Editing a nanobody against a Paenibacillaceae receiver domain

A lone lysine stood out in this site, among leucines, alanines and acidic side chains. It belonged to the target, a cyclic-phosphate processing Receiver domain-containing protein from Paenibacillaceae, and the binder facing it was a 123-residue nanobody. Every structure and outcome described here was computed, and none was measured.

Target sequence: MYLFMDDYRPCPPGFKLARDADECLLLLHENPISILSLDYDLGPGQPTGKDVAAAIAGKRLYPREIYLHSSSPEGRRAMYELLYANKPEGVTVHNGPIPEERMREIRKGSER

Starting nanobody: QVQLVESGGGLVQAGGSLRLSCAASGRTSLIYAMAWFRQAPGKEREFVAAVDDGGSTEYADSVKGRFTISRDNAKNTVFLQMNSLKPEDTAVYYCAANFLPLPLSEERNYSYWGQGTQVTVSS

Computed backbone of the complex, before any changes:
Amino acid sequence: MYLFMDDYRPCPPGFKLARDADECLLLLHENPISILSLDYDLGPGQPTGKDVAAAIAGKRLYPREIYLHSSSPEGRRAMYELLYANKPEGVTVHNGPIPEERMREIRKGSER
Amino acid sequence: QVQLVESGGGLVQAGGSLRLSCAASGRTSLIYAMAWFRQAPGKEREFVAAVDDGGSTEYADSVKGRFTISRDNAKNTVFLQMNSLKPEDTAVYYCAANFLPLPLSEERNYSYWGQGTQVTVSS
Repeated sequence: MYLFMDDYRPCPPGFKLARDADECLLLLHENPISILSLDYDLGPGQPTGKDVAAAIAGKRLYPREIYLHSSSPEGRRAMYELLYANKPEGVTVHNGPIPEERMREIRKGSER
Repeated sequence: QVQLVESGGGLVQAGGSLRLSCAASGRTSLIYAMAWFRQAPGKEREFVAAVDDGGSTEYADSVKGRFTISRDNAKNTVFLQMNSLKPEDTAVYYCAANFLPLPLSEERNYSYWGQGTQVTVSS
């Protein structure tokens, strides 16, 4: 399963959507997630993607790969540093969004 | 997701003690912090005490030195030991929980709530 956490953007084809932090953690807990893409800003008064990253690290909820699609350079760096410093062996943390080519591959696989 | 059930409330004379319990069920492994809030008649709900998954605690100034929060992670239960009770402690006491490492004293940081248990302190 591929998981996309964002409060505003449309969910990419081939992804399951989490609109908030609690939903993201519940899906990570209950499903085999191979790819997670996190946003930082989840809206006014809401927790951030950094808070989700801290919970992933503290509860050992790492998927195999993590991408960061935040438009906030400071937010993306905060999530990256926290996730990378605590990552288990075999986990990849990317300091950026899913590459366009990979998004096309995921979309193609979901259309089957 | 997470259900919280409070117990241990009741009627006690000023200067007395009570121990509240809150049992969590469901997705308890995701819980980061558990807390107690209280609401007296005609007042806003207010923070009492909290404990995070690392054992760090926080207390409202009005209860420091009288109340002690503790947590049994094996049983997914949080306790509030209330000593030297005053009539001003009369309230419905609510257990709360969250999944995220957020500031412990802010009501808005808790997603899961119990039904509450009444504590009445008579003079």

Numbering runs sequentially along each chain, with no antibody scheme. That lysine, the target's Lys59, formed a salt bridge with Asp53 in the binder's CDR2 and hydrogen bonds with the CDR1 backbone. CDR1 also lay against the target's helix carrying Leu26, His29 and Glu30, while CDR3 reached from that helix across to Pro47, Asp51 and Ala54. Each trial edited the best design so far, called the parent, and was compared with it.

The first trial was S29L, in CDR1, where the binder's Ser29 made a backbone hydrogen bond to the target's Lys59. The prediction was strongly unfavorable. Leu29 found no lasting contact, and the nanobody shifted: its Arg27 traded the target's Glu30 for Asp20, its Ile31 moved onto Leu25 and Leu26, and its Leu30 left Leu26. The larger side chain may have been incompatible with the original seating of the loop.

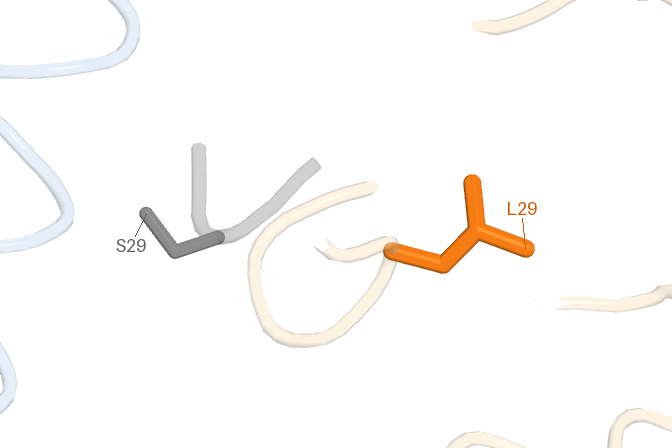
S29L, with the old binder laid onto the new pose, the old side chain gray and the new one orange; target residues, blue in these close-ups, are too distant to appear here. Dashes in these pictures mark polar contacts in a single prediction; the text follows the consensus of the predictions, so the two can differ.

Y112K replaced a CDR3 tyrosine that only grazed the target's Asp22 and Leu26. The predicted effect was much weaker binding. The variant could not be placed on the target with confidence. So light a contact hardly explains that, though the aromatic ring may have supported the shape of CDR3.

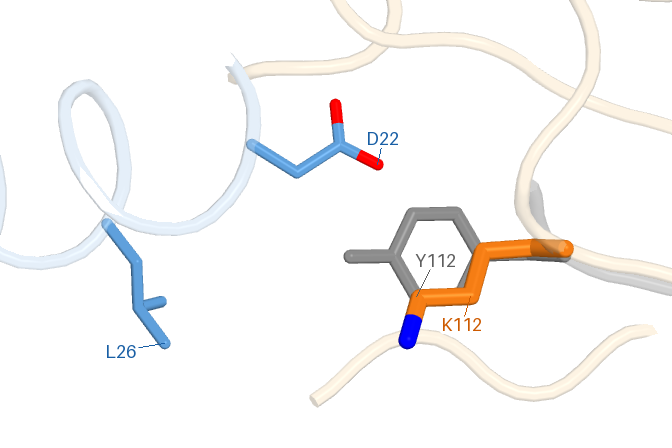
Y112K beside the target's Asp22 and Leu26.

R27T shortened the CDR1 arginine that rested on the target's Leu26 and Glu30 and formed a salt bridge with the latter. It was predicted to make binding far weaker. No reliable pose emerged. Threonine perhaps gave up the arginine's reach and charge without offering anything in return.

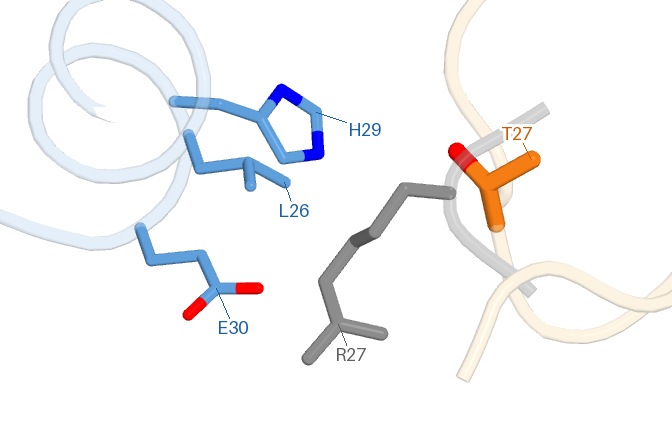
R27T with the target's Leu26, His29 and Glu30.

The next trial paired R27F, at the same arginine, with L102I, at a CDR3 leucine lying against the target's Pro47 and Asp51. Together they appeared to impair predicted binding severely. The complex was too uncertain to read contacts from, and either the new ring or the altered branching could have been responsible.

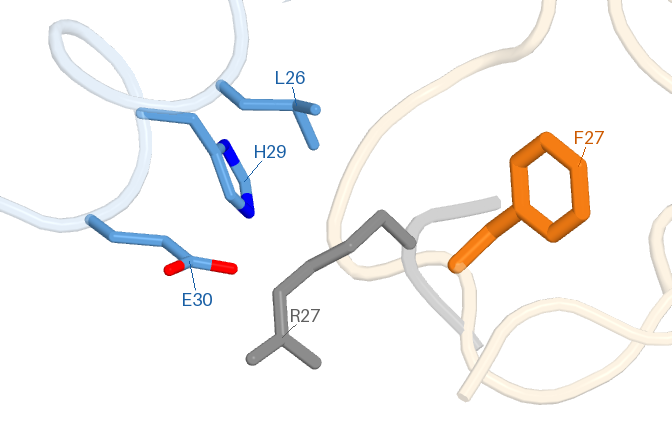
R27F near the target's Leu26, His29 and Glu30.

L30F enlarged the CDR1 leucine that sat on the target's Leu26 and His29. The model marked it as probably a much worse binder. It had no dependable position on the target. Phenylalanine is hydrophobic too, so the trouble was more plausibly the size and flatness of its ring.

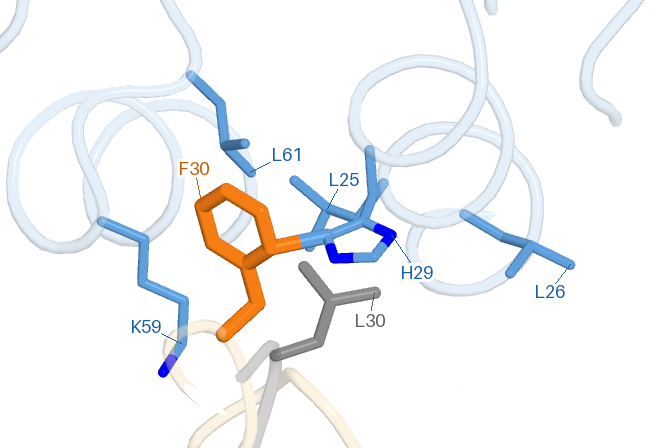
L30F among the target's Leu25, Leu26, His29, Lys59 and Leu61.

L30V shrank that same leucine, while F99W enlarged a CDR3 phenylalanine resting on the target's Asp22 and Leu26. With both edits, the complex was expected to form far less readily. The pose was unresolved. Valine may have been too short or tryptophan too bulky, but this trial could not separate the two.

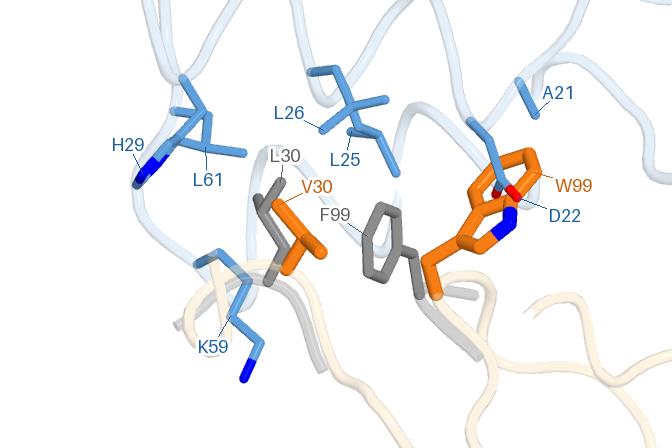
L30V and F99W, with target residues including Asp22, Leu25, Leu26 and His29.

D53Y replaced the CDR2 aspartate that paired with the target's Lys59. This was computed to be highly unfavorable. Tyr53 still lay against the lysine, but the salt bridge was gone, suggesting that packing was a poor substitute for an opposite charge here.

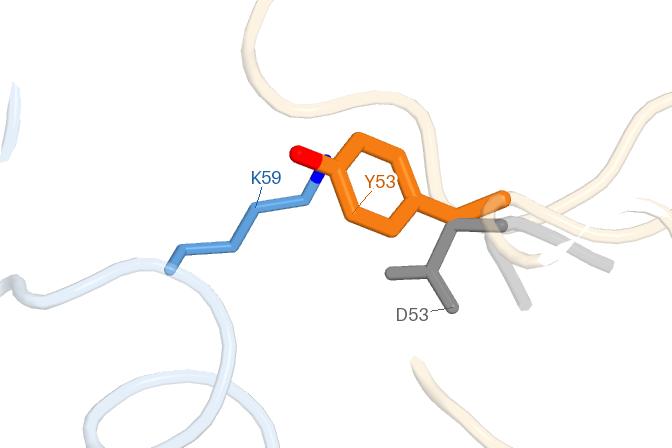
D53Y and the target's Lys59.

R27P and L30I came together in CDR1, replacing the arginine on the target's Leu26 and Glu30 and the leucine on Leu26 and His29. The predicted effect was stronger binding, and this design became the parent. Pro27 kept the contact with Leu26 and let go of Glu30, so that salt bridge was dispensable in this combination. Ile30 held Leu26 and His29 and also reached the target's Leu25 and Leu61. Isoleucine may have fitted this hydrophobic patch better, and proline may have stiffened the loop, but neither edit was tried alone.

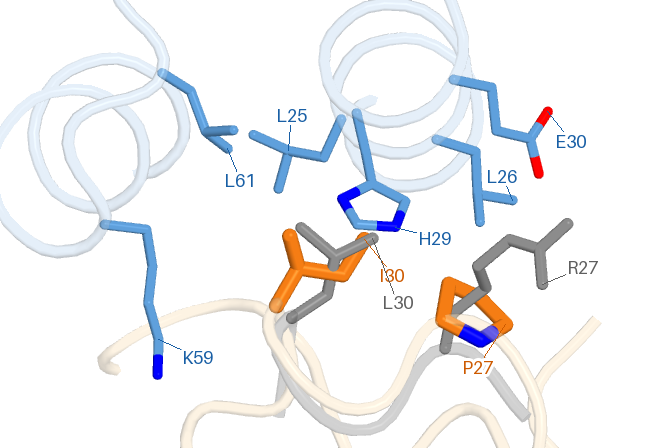
R27P and L30I against the target's Leu25, Leu26, His29, Glu30, Lys59 and Leu61.

On the new parent, L100N changed the CDR3 leucine nestled among the target's Ala21, Leu25, Pro47, Asp51 and Val52. It made modelled binding much weaker. No convincing pose remained. Asparagine is close to leucine in size, but its amide probably found few hydrogen-bond partners in this largely nonpolar hollow.

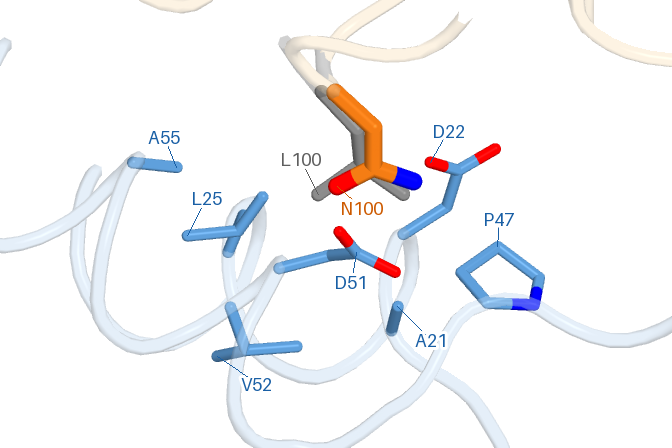
L100N surrounded by target residues including Ala21, Leu25, Pro47, Asp51 and Val52.

S29D and I31E put acids into CDR1. The binder's Ser29 and Ile31 both made backbone hydrogen bonds to the target's Lys59, and in this parent the serine also bonded to the target's His29. The pair appeared to impair binding badly in the prediction. The model could not settle on a complex. Acids near a lysine sound attractive, but the existing bonds to it came from the backbone, and the new charges may have disturbed the loop without reaching a partner.

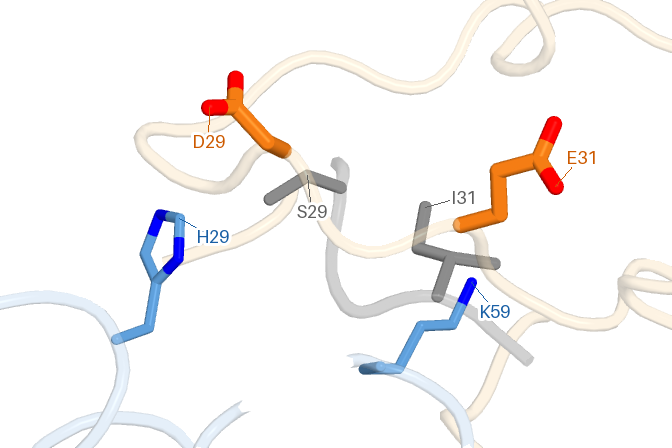
S29D and I31E near the target's His29 and Lys59.

Y112F removed the hydroxyl from the CDR3 tyrosine that skimmed the target's Asp22 and Leu26. The prediction pointed to a probably better binder, and the edit was carried forward with R27P and L30I. Phe112 only brushed Asp22, so the contacts did not explain the gain. Set beside Y112K, the result suggested that the ring was useful and the hydroxyl unnecessary.

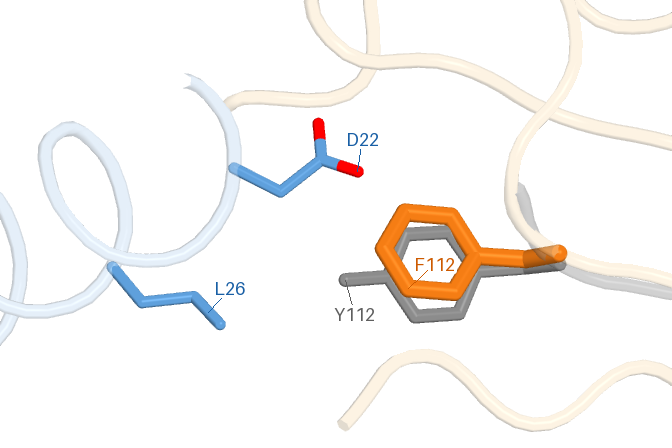
Y112F beside the target's Asp22 and Leu26.

L102R placed a positive charge in CDR3, where the leucine now rested on the target's Asp51 alone. The complex was predicted to form less readily. That was despite Arg102 making a salt bridge with Asp51 and packing against both it and Pro47. The contacts alone did not account for the loss; perhaps the ion pair failed to repay the cost of ordering a long side chain and stripping away its water.

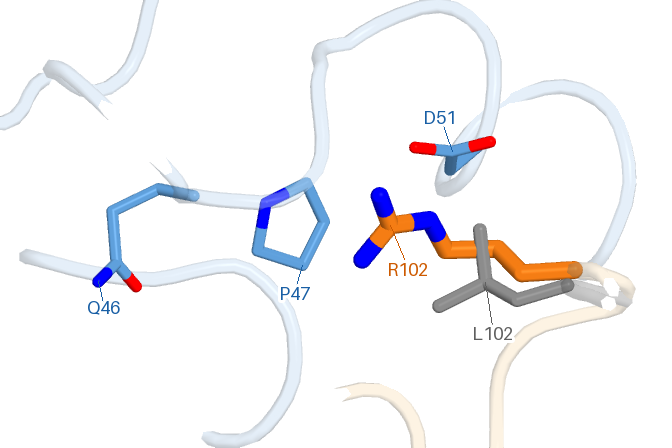
L102R with the target's Gln46, Pro47 and Asp51.

L100W and P101A altered neighbors in CDR3: the leucine in the hollow between the target's Ala21 and Val52, and the proline on its Ala54. The computed result was markedly unfavorable. Trp100 kept the leucine's partners and added a hydrogen bond to Asp22, but Ala101 had no consistent contact. Over in CDR1, Ile30 lost the target's Leu61 and Ile31 lost its backbone bond to Lys59. The big ring may have propped the binder away, or the loop may have slackened without its proline.

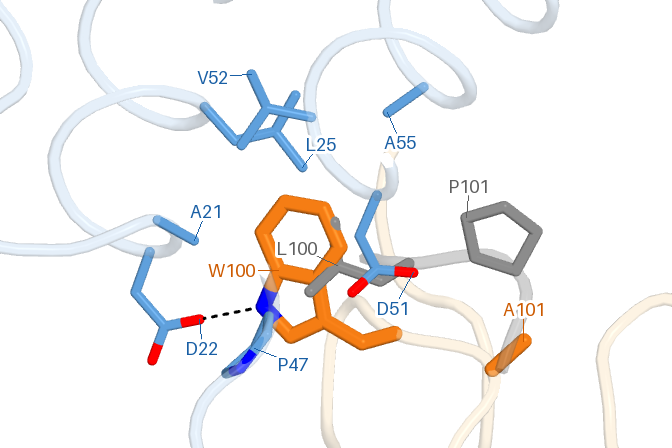
L100W and P101A, with target residues including Ala21, Asp22, Leu25, Pro47, Asp51 and Val52.

P27L replaced the CDR1 proline on the target's Leu26, and R108T replaced a CDR3 arginine that had only a glancing contact with its Gly45. The expected effect was far weaker binding. No trustworthy pose was found. This would fit a role for proline in shaping CDR1, although the lost arginine could equally have mattered.

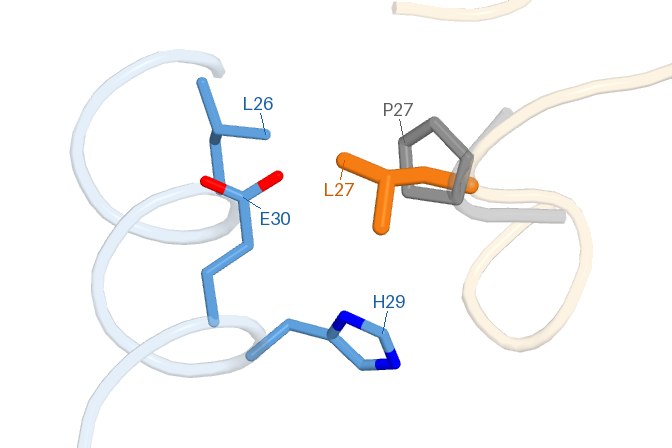
P27L near the target's Leu26, His29 and Glu30.

I31V trimmed a methyl group from the CDR1 isoleucine whose backbone bonded to the target's Lys59. It made predicted binding essentially no different, and the parent was kept. Val31 made the same bond, as might be expected when a contact runs through the main chain and the side chain changes little.

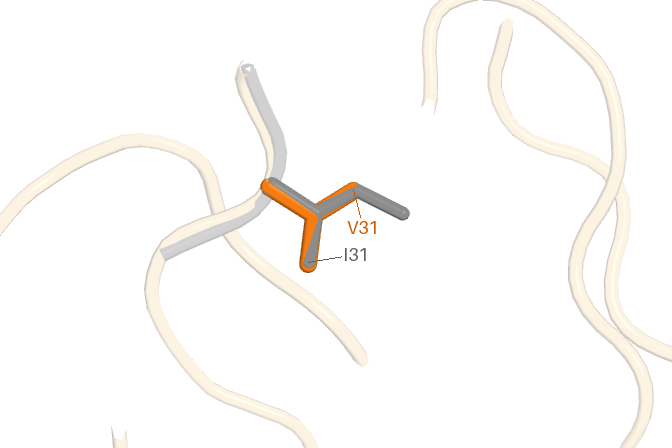
I31V, with no target residue near enough to be drawn.

F99R and L100I changed the CDR3 phenylalanine on the target's Asp22, Leu25 and Leu26, and the leucine in the adjoining hollow. The model indicated greatly impaired binding. It gave no firm placement for the nanobody. Arginine would have brought a charge against the target's leucines, and isoleucine a different shape into the hollow, and either might have been enough.

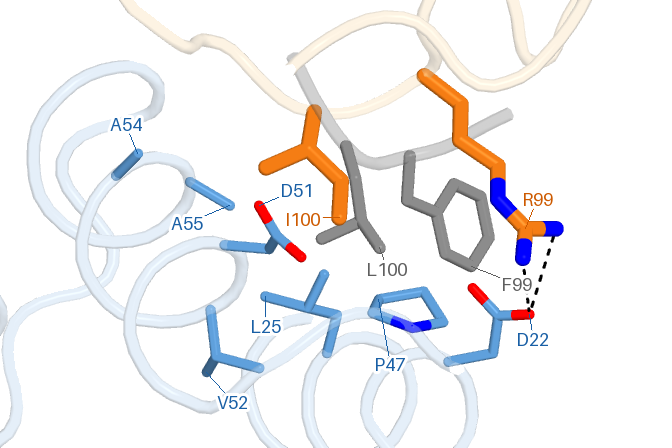
F99R and L100I, with target residues including Asp22, Leu25, Pro47, Asp51 and Val52.

I30Q made a polar residue of the CDR1 isoleucine that touched the target's Leu25, Leu26, His29 and Leu61. The result was probably a far worse binder, by the model's estimate. Its pose could not be established. As with L100N, an amide was likely a poor match for a surface made mostly of hydrocarbon.

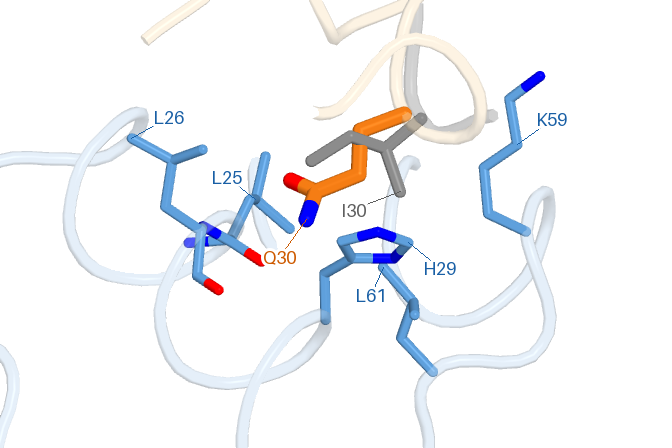
I30Q among the target's Leu25, Leu26, His29, Lys59 and Leu61.

The best design overall carried R27P, L30I and Y112F. It was predicted to bind far better than the starting nanobody, and its interface was modelled with confidence.

Final nanobody: QVQLVESGGGLVQAGGSLRLSCAASGPTSIIYAMAWFRQAPGKEREFVAAVDDGGSTEYADSVKGRFTISRDNAKNTVFLQMNSLKPEDTAVYYCAANFLPLPLSEERNYSFWGQGTQVTVSS

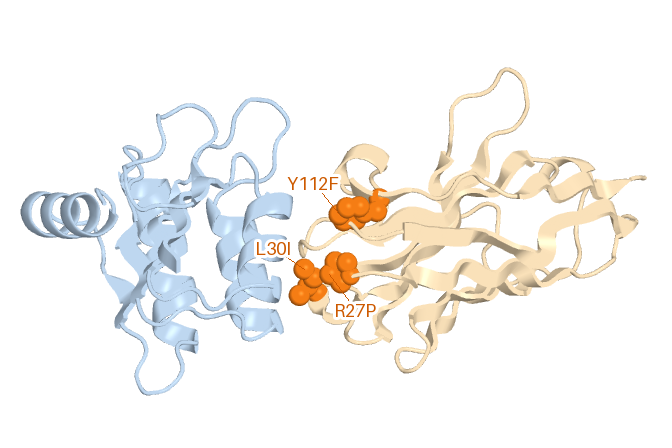
The final complex, with the target pale blue, the binder pale orange and the side chains that differ from the start as orange spheres.

The predictions favored well-fitted hydrophobic side chains at the heart of this interface: the binder's Ile30 on the target's Leu25, Leu26, His29 and Leu61, its Leu100 in the hollow lined by Ala21, Leu25, Pro47 and Val52, and its Phe99 across Asp22, Leu25 and Leu26. Around them, the best design had Pro27 on the target's Leu26, Pro101 on Ala54, Leu102 on Asp51 and Ser111 hydrogen-bonded to Asp22. Positions 99 and 101 changed only alongside other edits and position 111 never did, so their needs are less certain, and the effect of Pro27 cannot be separated from that of Ile30.

For the target's Lys59, the predictions favored an aspartate at binder position 53 and an undisturbed CDR1 backbone, with serine at 29 and isoleucine or valine at 31. At 112 they preferred phenylalanine. They argued against amides or larger rings at 30 and 100, though tryptophan was tried only in a pair, and against leucine at 29, acids at 29 and 31 together, and positive charges at 102 or 112. An added salt bridge or hydrogen bond was no guarantee of better predicted binding.